Reshaping a minibinder against LolA

The surface this binder covers is a stretch of beta sheet and the helices and loops beside it, with leucines and aromatic side chains among charged and polar ones. It belongs to LolA from Alphaproteobacteria, a protein involved in building the cell envelope.

Target sequence: MRMLLPLALLLAAPASATTLADVATSLKGTTSLAADFVQQGADGRILPGKLWLARPGKVRFQYDRAPMLLVADGRTLAFVDYEVKQVSRWPVRKTPLQILLAAEPDLAPLARITLDSPGLVEVLARDPKRPEFGTLHIRFTRSAAAPGGLALAGWTALDAQGGRSEVRLANVRYGASMAGVNWGFADPRKAAR

Starting binder, 63 residues: MEYENFEEELVNAVKKVFKYYVKYFKDFLQLVFGISFKTLLEIFKKESDDDDKEIIEFLEKLI

Folding the sequences together gives this model.
Amino acid sequence: MRMLLPLALLLAAPASATTLADVATSLKGTTSLAADFVQQGADGRILPGKLWLARPGKVRFQYDRAPMLLVADGRTLAFVDYEVKQVSRWPVRKTPLQILLAAEPDLAPLARITLDSPGLVEVLARDPKRPEFGTLHIRFTRSAAAPGGLALAGWTALDAQGGRSEVRLANVRYGASMAGVNWGFADPRKAAR
Amino acid sequence: MEYENFEEELVNAVKKVFKYYVKYFKDFLQLVFGISFKTLLEIFKKESDDDDKEIIEFLEKLI
């Protein structure tokens, strides 16, 4: 008789409250991810492409039409401009992308949840030691198939001058095979690729 | 993970490529650092000296 009332309480699931621990679990648990992406900068330009990410430190942003590539091999992030044949390199650890790529993300001093709804969770991240980066708004959707129940949906950066840039992900696949992904690049300053 | 002297590293990167048309460099900055072209120009003005006038004029033309 009364046992049916406890089962109905399972439907009220306290899982509606999202914590920073859930977000950290999502990021740390993302060993590999493949997706489509669209980048929109402060000037409104739209740049679609494909994303591959393998923790730690590996990422490939491959643009569909723009003659450029952004790729990190675990240590070094390379921006390649094929139109002007230039390569720029940074250590991954010296970029804000480290938040997405680090083996052990530490969110507690940097982040808080700013939206917690049935369809969308938003996390505001900022580094008080790097005000030039402004704020990062990371968006997740709820998915039982994703680490921590949160699937990465994209992010928006708002810089100190009010400049806004956005990345939106679609067709997100966790645990995708990274065999065949090229974490390097054809160097446009050398012979034919 | 530390950003040792990010502004200096950014200015050096711009100086390295400024003689080329850098259409996609702003898209890179926005993707990786979340920095608009307006913010790049402000950083460059603060970190530059008299020898950098030509670079600043070039960057201002790129809007």

Every structure and outcome here is computed, with no experiment behind it. Mutations are always in the binder, and each variant is built on and compared with the baseline, the best design so far.

1. E9F replaces a helix 1 glutamate that forms a salt bridge with target Lys94, and E42I replaces one in helix 3 that grazes target Gln161. Would the pair impair recognition of the target? Result: No, predicted recognition improves, and both mutations enter the baseline. Phe9 lies against target Ser88 and Trp90, while Ile42 rests on Gln161. The added nonpolar contact may outweigh the lost salt bridge, though neither mutation can be credited separately.

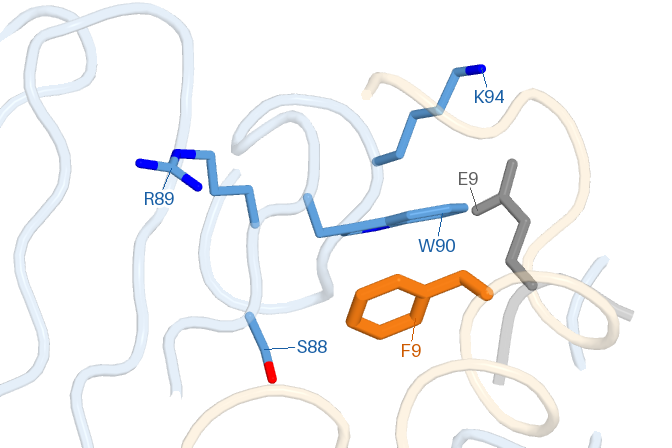
E9F beside target Ser88, Arg89, Trp90 and Lys94, with the old side chain gray, the new one orange and target residues blue. Each close-up shows one of several predicted models, with close polar atoms joined by dashes; the text follows the consensus of the predictions, so the two can differ.

2. N5D puts a negative charge on helix 1, where Asn5 only brushes target Trp90. In which direction, if any, does binding move? Result: Predicted binding is about level, so the baseline stays. Asp5 makes the same faint contact, suggesting that this position contributes little with either side chain.

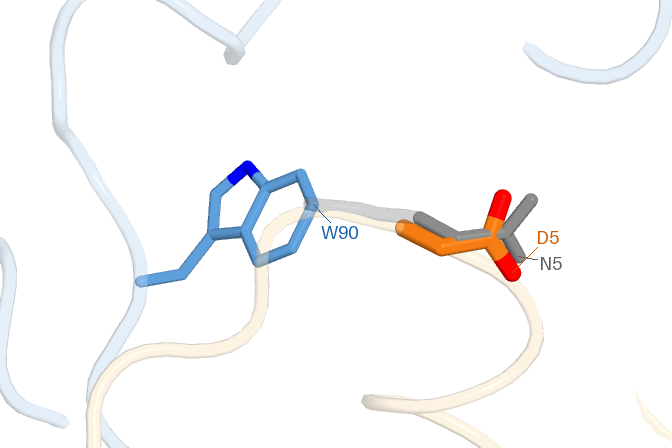
N5D near target Trp90.

3. F28I changes a helix 2 residue lying against target Leu70 and Phe79, and I35V shortens a loop residue touching target Phe133. Does this weaken or strengthen the association? Result: It greatly weakens the predicted association, and the variant is dropped. The binder can no longer be placed reliably. Both replacements are hydrophobic but smaller, so they may leave gaps against the target.

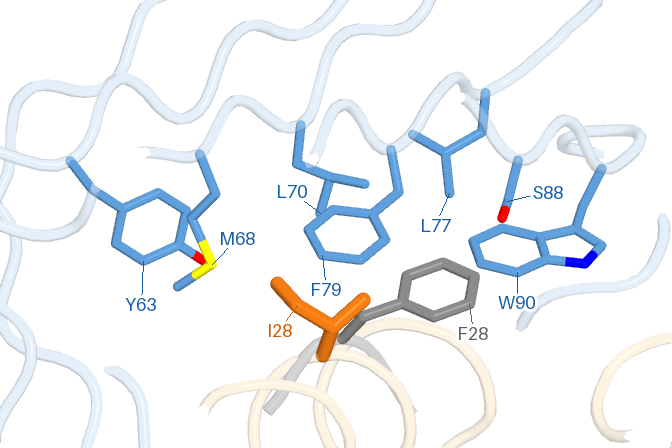
F28I among target residues including Leu70, Leu77, Phe79 and Trp90.

4. This variant combines F6W, Y24R, F25N and L31I. Binder Phe6 contacts target Trp90, Arg130 and Phe133, and Tyr24 covers target Ala66, Pro67, Met68 and Asp81. In helix 2, Phe25 meets target Phe79, and Leu31 meets target Gln39, Phe61 and Leu70. Would recognition suffer? Result: Yes, predicted recognition suffers badly, and none of these is kept. No dependable binding arrangement emerges. Trading two aromatic rings for polar groups is a plausible cause, but the other mutations may share the blame.

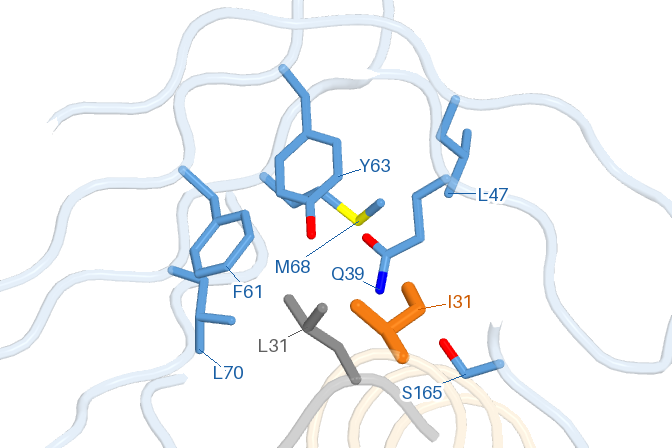
L31I with target residues including Gln39, Phe61, Tyr63 and Leu70.

5. Next come E2M, Y24R, D27Y and L31S. Binder Glu2 touches target Pro91, and Tyr24 and Leu31 sit as just described. Asp27 forms a salt bridge with target Arg45, contacts Leu47 and hydrogen-bonds through its backbone to Gln39. Which way does binding go? Result: Sharply downward in the prediction, leaving the baseline unchanged. The binder's position is again uncertain. Giving up a ring, a charge pair and a hydrophobic side chain together probably removes too much support.

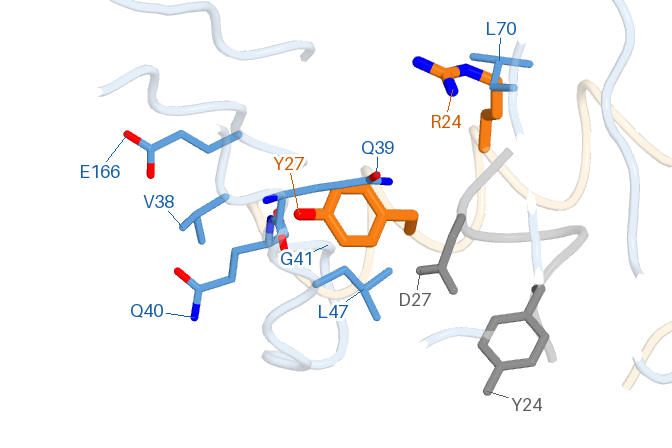
Y24R and D27Y laid onto the earlier pose, near target residues including Gln39, Gly41, Leu47 and Leu70.

6. N12E, A13N and V17Q alter helix 1, and D51E alters a loop. Ala13 barely reaches target Ser88 and Val17 rests on target Gln86, while Asn12 and Asp51 have no regular partner. Is the association weaker or stronger? Result: It is predicted to be stronger, and all four carry forward. Asn13 hydrogen-bonds to Ser88, and Gln17 lightly touches target Asp81, Val84, Gln86 and Ser88. Polar side chains may suit this polar part of the sheet, although no mutation is isolated.

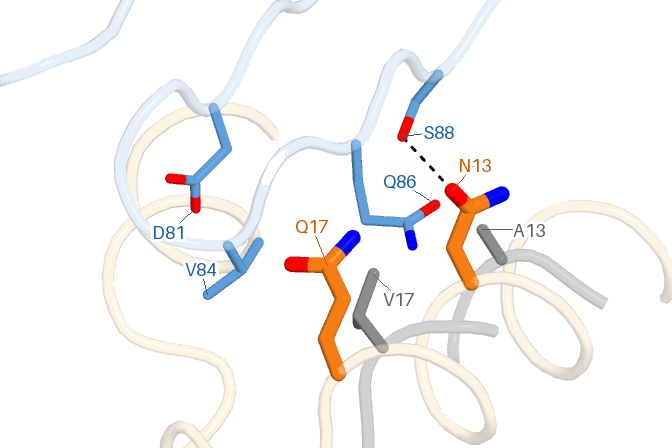
V17Q and A13N facing target Asp81, Val84, Gln86 and Ser88.

7. F28Y and F33Y each add a hydroxyl to a helix 2 ring. Phe28 sits on target Leu70 and Phe79, and Phe33 on target Trp90, Thr95, Pro96 and Phe133. Would this impair recognition? Result: Yes, modelled recognition declines, so both phenylalanines stay. The tyrosines keep the same neighbors, and the contacts alone do not explain the loss. One possibility is the cost of burying a hydroxyl without a hydrogen-bond partner.

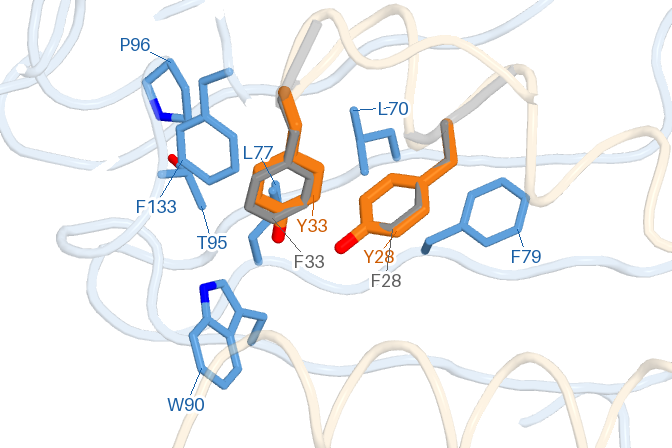
F33Y and F28Y with target residues including Leu70, Phe79, Trp90 and Phe133.

8. N5E and V14A both fall in helix 1, where Asn5 skims target Trp90 and Val14 makes no consistent target contact. Does binding move up or down? Result: Predicted binding goes down, and the pair is discarded. Glu5 gains contact with Trp90 and a salt bridge to target Lys94, but binder Glu7 loses its bridge to target Arg130. Ala14 still has no partner, and might support the binder's fold less well. A new salt bridge need not mean a better design.

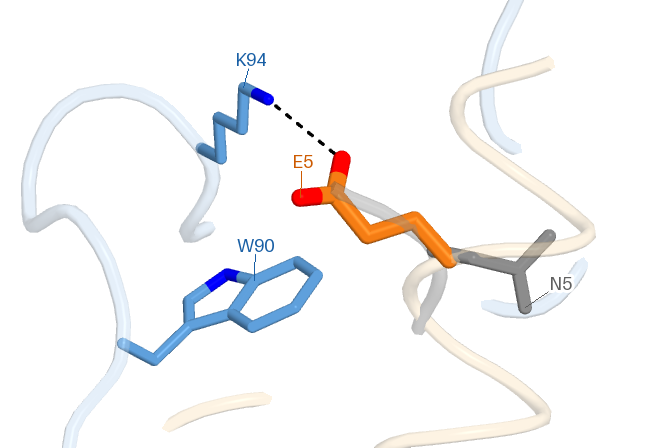
N5E beside target Trp90 and Lys94.

9. Y24E, F25Y, L31A and V32K change helix 2 and the loop before it. Tyr24 covers target residues including Pro67, Met68 and Glu83, and Phe25 touches target Phe79. Leu31 and Val32 share target Leu70, with Val32 also reaching Leu77, Thr95 and Leu97. Does the association weaken or strengthen? Result: The predicted association weakens drastically, and the baseline stands. No credible placement is found. Lysine among leucines and glutamate near acidic residues both look unfavorable, as does shrinking Leu31.

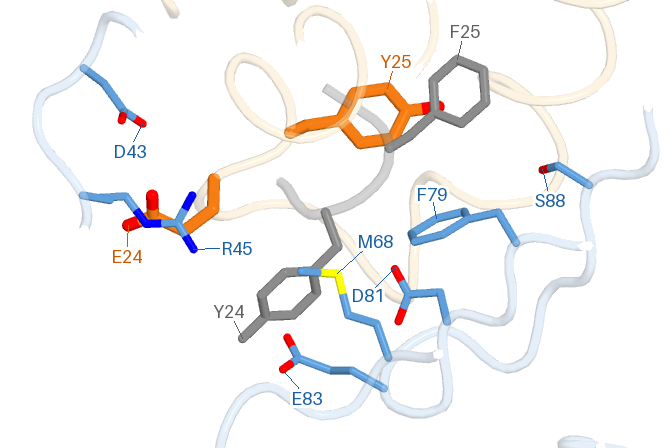
Y24E and F25Y laid onto the earlier pose, near target residues including Met68, Phe79, Asp81 and Glu83.

10. Y3F, F6W, Y20D and F33A replace four aromatic residues. Tyr3, Phe6 and Phe33 all touch target Trp90, the latter two also meet target Phe133, and Tyr20 rests on target Val84. Would recognition be impaired? Result: Yes, severely in the prediction, and the variant is set aside. Phe3 loses steady contact, while Trp6 and Asp20 keep their partners. Ala33 retains Phe133 and gains a backbone hydrogen bond to target Gly134, but lets go of Trp90, Thr95 and Pro96. That lost ring is a likely contributor.

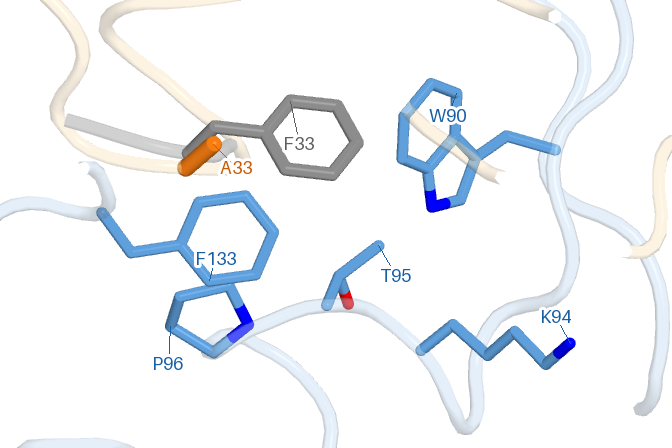
F33A with target Trp90, Lys94, Thr95, Pro96 and Phe133.

11. Y21G removes a loop side chain that has no lasting contact with the target. In which direction does binding change, if at all? Result: Upward: predicted binding improves, and Gly21 joins the baseline. The glycine has no steady partner either, so contacts do not account for the gain. It may let the loop adopt a more suitable backbone shape.

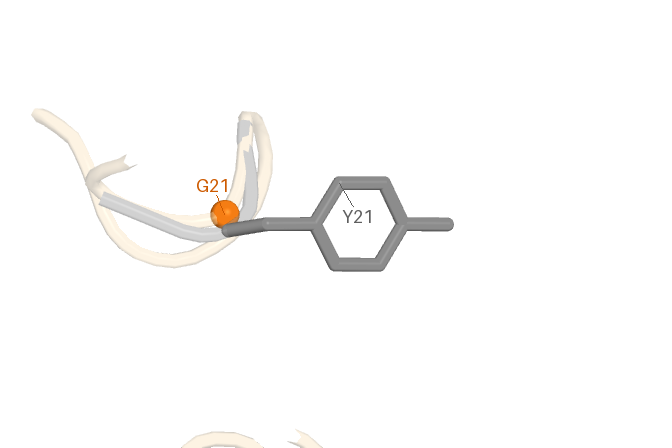
Y21G, with no target residue close enough to draw.

12. N5D returns alongside K19P, F37G and I63V. Asn5 grazes target Trp90, and the other three residues have no regular target contact. Does this weaken or strengthen the association? Result: It strengthens the computed association, and all four are adopted. The backbone of Pro19 hydrogen-bonds to target Gln86, while the other new residues have no steady partners. Binder Tyr3 now meets target Lys129, Arg130 and Pro131, and Asn13 loses its bond to target Ser88. Proline may steady the loop, but its share of the gain is unknown.

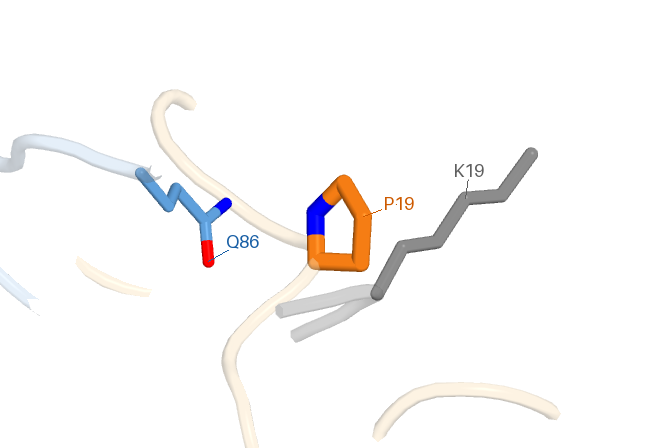
K19P near target Gln86, with the old binder laid onto the new pose.

13. Consider Y20N, V32S, F33Y and I35F. Tyr20 brushes target Gln86, Ser88 and Trp90, while Val32 contacts target Leu70, Leu77 and Thr95. Phe33 lies on target Trp90, Thr95 and Pro96, and Ile35 on target Phe133. Would these impair recognition? Result: Yes, predicted recognition falls steeply, and none is retained. The binder shifts, Asn20 loses contact, Ser32 keeps only Leu70, and Phe35 stays on Phe133. Tyr33 gains hydrogen bonds to Trp90 and the backbone of target Lys94, which may be too little to offset the lost hydrophobic packing.

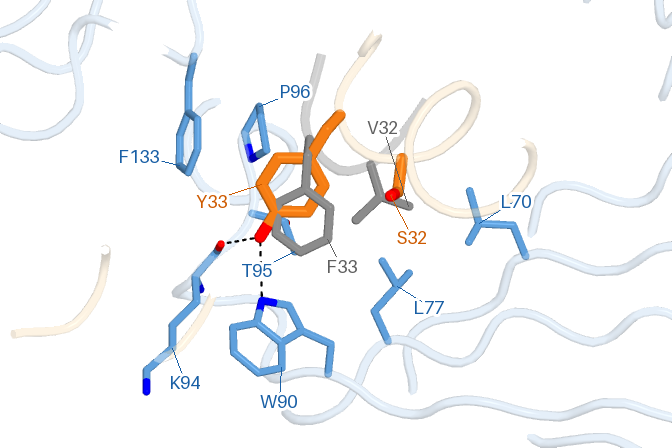
F33Y and V32S among target residues including Leu70, Leu77, Trp90 and Lys94.

14. Y3P replaces the helix 1 ring lying on target Lys129, Arg130 and Pro131. S36G changes a loop serine that hydrogen-bonds to target Asp159 through both side chain and backbone. Which way does binding move? Result: Far downward in the prediction, so the baseline holds. The model finds no reliable placement. Proline gives up the aromatic contact, and glycine removes a hydroxyl while possibly loosening the loop. Either could be responsible.

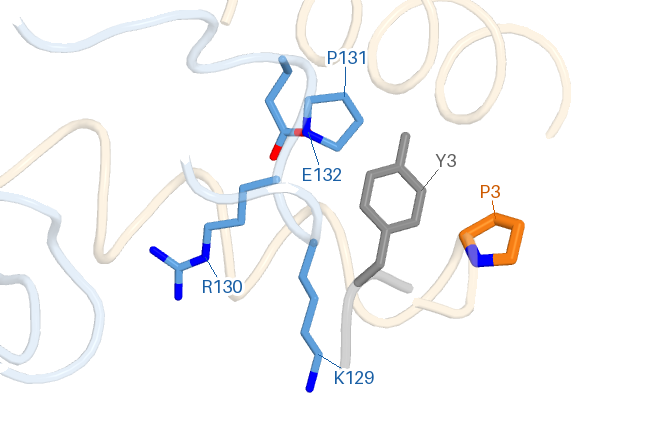
Y3P laid onto the earlier pose, beside target Lys129, Arg130, Pro131 and Glu132.

15. F6P changes a helix 1 residue touching target Arg130 and Phe133, and Q30A trims a helix 2 residue resting on target Ser165. Is the association weaker or stronger? Result: It is predicted to be much weaker, and the pair is rejected. Where the binder sits becomes unclear. Proline lacks the backbone NH a helix relies on and also removes a ring here, making it the likelier cause, though Q30A is not tested alone.

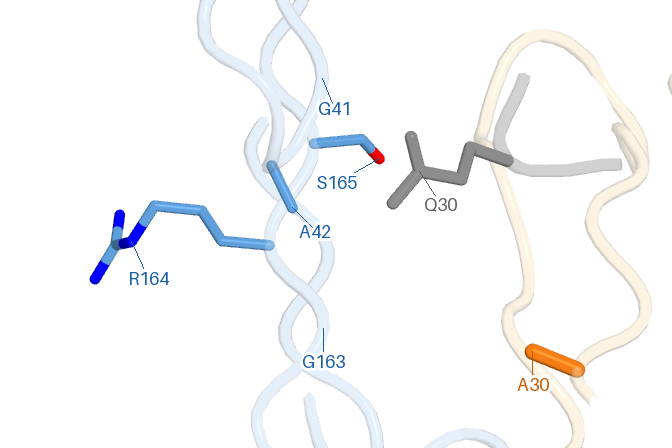
Q30A laid onto the earlier pose, near target residues including Gly41, Ala42 and Ser165.

16. D49K reverses the charge of a loop residue with no regular target partner. Would it impair recognition? Result: No, predicted recognition stays about steady, and the baseline keeps Asp49. Lys49 also stays clear of the target, which probably explains the tolerance. Binder Tyr3 moves from target Lys129, Arg130 and Pro131 to Trp90 with little apparent effect.

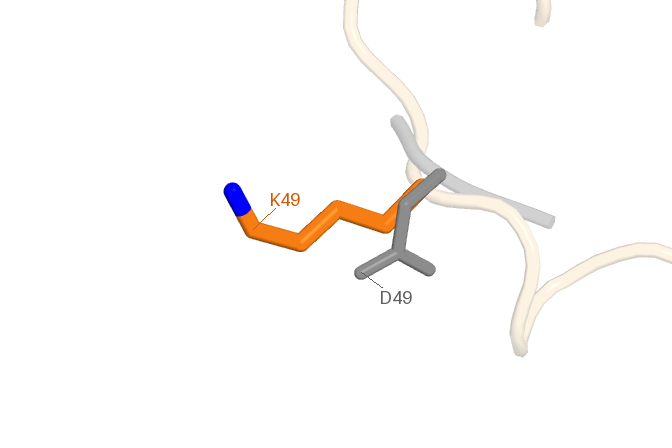
D49K with the old binder laid onto the new pose, and no target residue close enough to draw.

17. Q30S shortens the helix 2 glutamine that leans on target Ser165. In which direction, if any, does binding change? Result: There is no clear change in predicted binding, and Gln30 remains. Ser30 hydrogen-bonds to Ser165 through its side chain and backbone, perhaps making up for the packing it gives up.

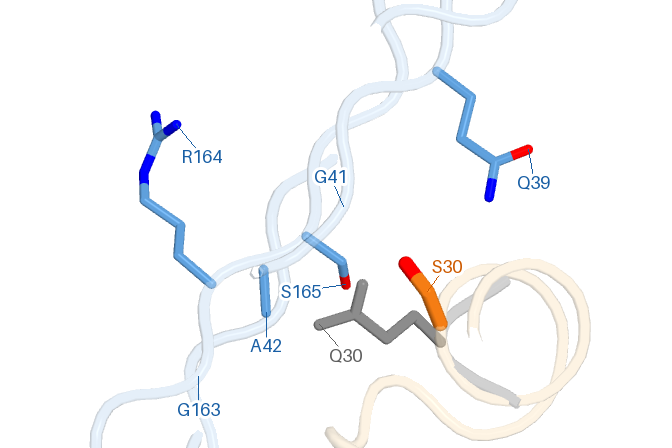
Q30S with target residues including Gln39, Gly41 and Ser165.

18. P19K, G21Y and I42E restore starting residues, accompanied by E47S. Pro19 has a backbone bond to target Gln86, Gly21 skims target Asp81 and Val84, Ile42 rests on target Gln161, and Glu47 has no steady partner. Does the association weaken or strengthen? Result: It weakens greatly in the prediction, and the baseline is kept. Lys19 loses the bond, Glu42 hardly reaches Gln161, and Ser47 remains unpartnered. Tyr21 gains contact with Val84 and Gln86, but the earlier gain from Y21G alone suggests that glycine suits this loop better.

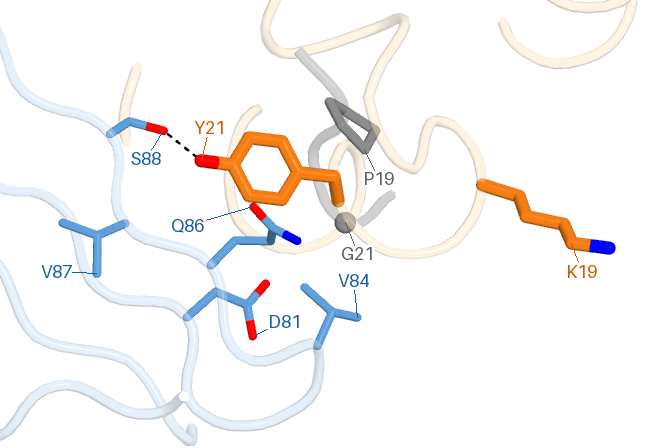
G21Y and P19K near target Asp81, Val84, Gln86, Val87 and Ser88.

The best design overall is variant 12, which accumulates the mutations of variants 1, 6, 11 and 12. Its interface is modelled with confidence, and its predicted binding is far better than that of the starting binder.

Final sequence: MEYEDFEEFLVENVKKQFPYGVKYFKDFLQLVFGISGKTLLIIFKKESDDEDKEIIEFLEKLV

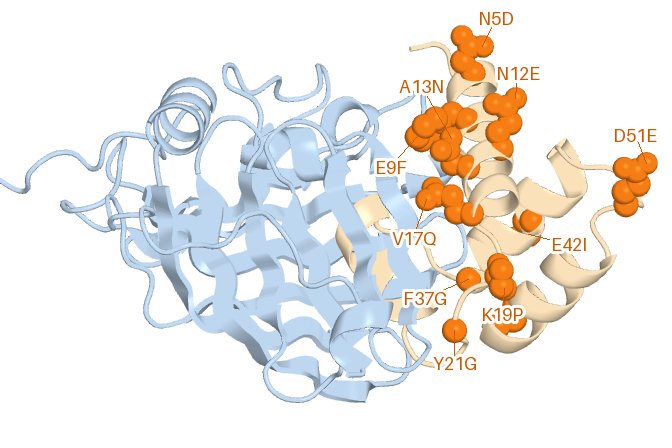
The final complex, with the target pale blue, the binder pale orange and side chains that differ from the start as orange spheres.

So what does this target want? The predictions favor a hydrophobic helix 2, with binder Phe28, Leu31, Val32 and Phe33 covering target Phe61, Leu70, Leu77, Phe79 and Trp90. Binder Tyr24 adds a ring over target Pro67 and Met68, while Phe6 and Ile35 meet target Phe133. Around them, binder Asp27 supplies a negative charge for target Arg45, and Ser36 and Thr39 offer hydrogen bonds to target Asp159.

The predictions also favor glycine at binder position 21. Phe9, polar residues at 13 and 17, Pro19 and Ile42 belong to improved designs, though each arrived with other mutations. Position 30 accepts glutamine or serine, and position 49 either charge. The changes to avoid, judging from variants with several mutations at once, are smaller or more polar side chains in the hydrophobic center, charges at position 24, and proline early in helix 1.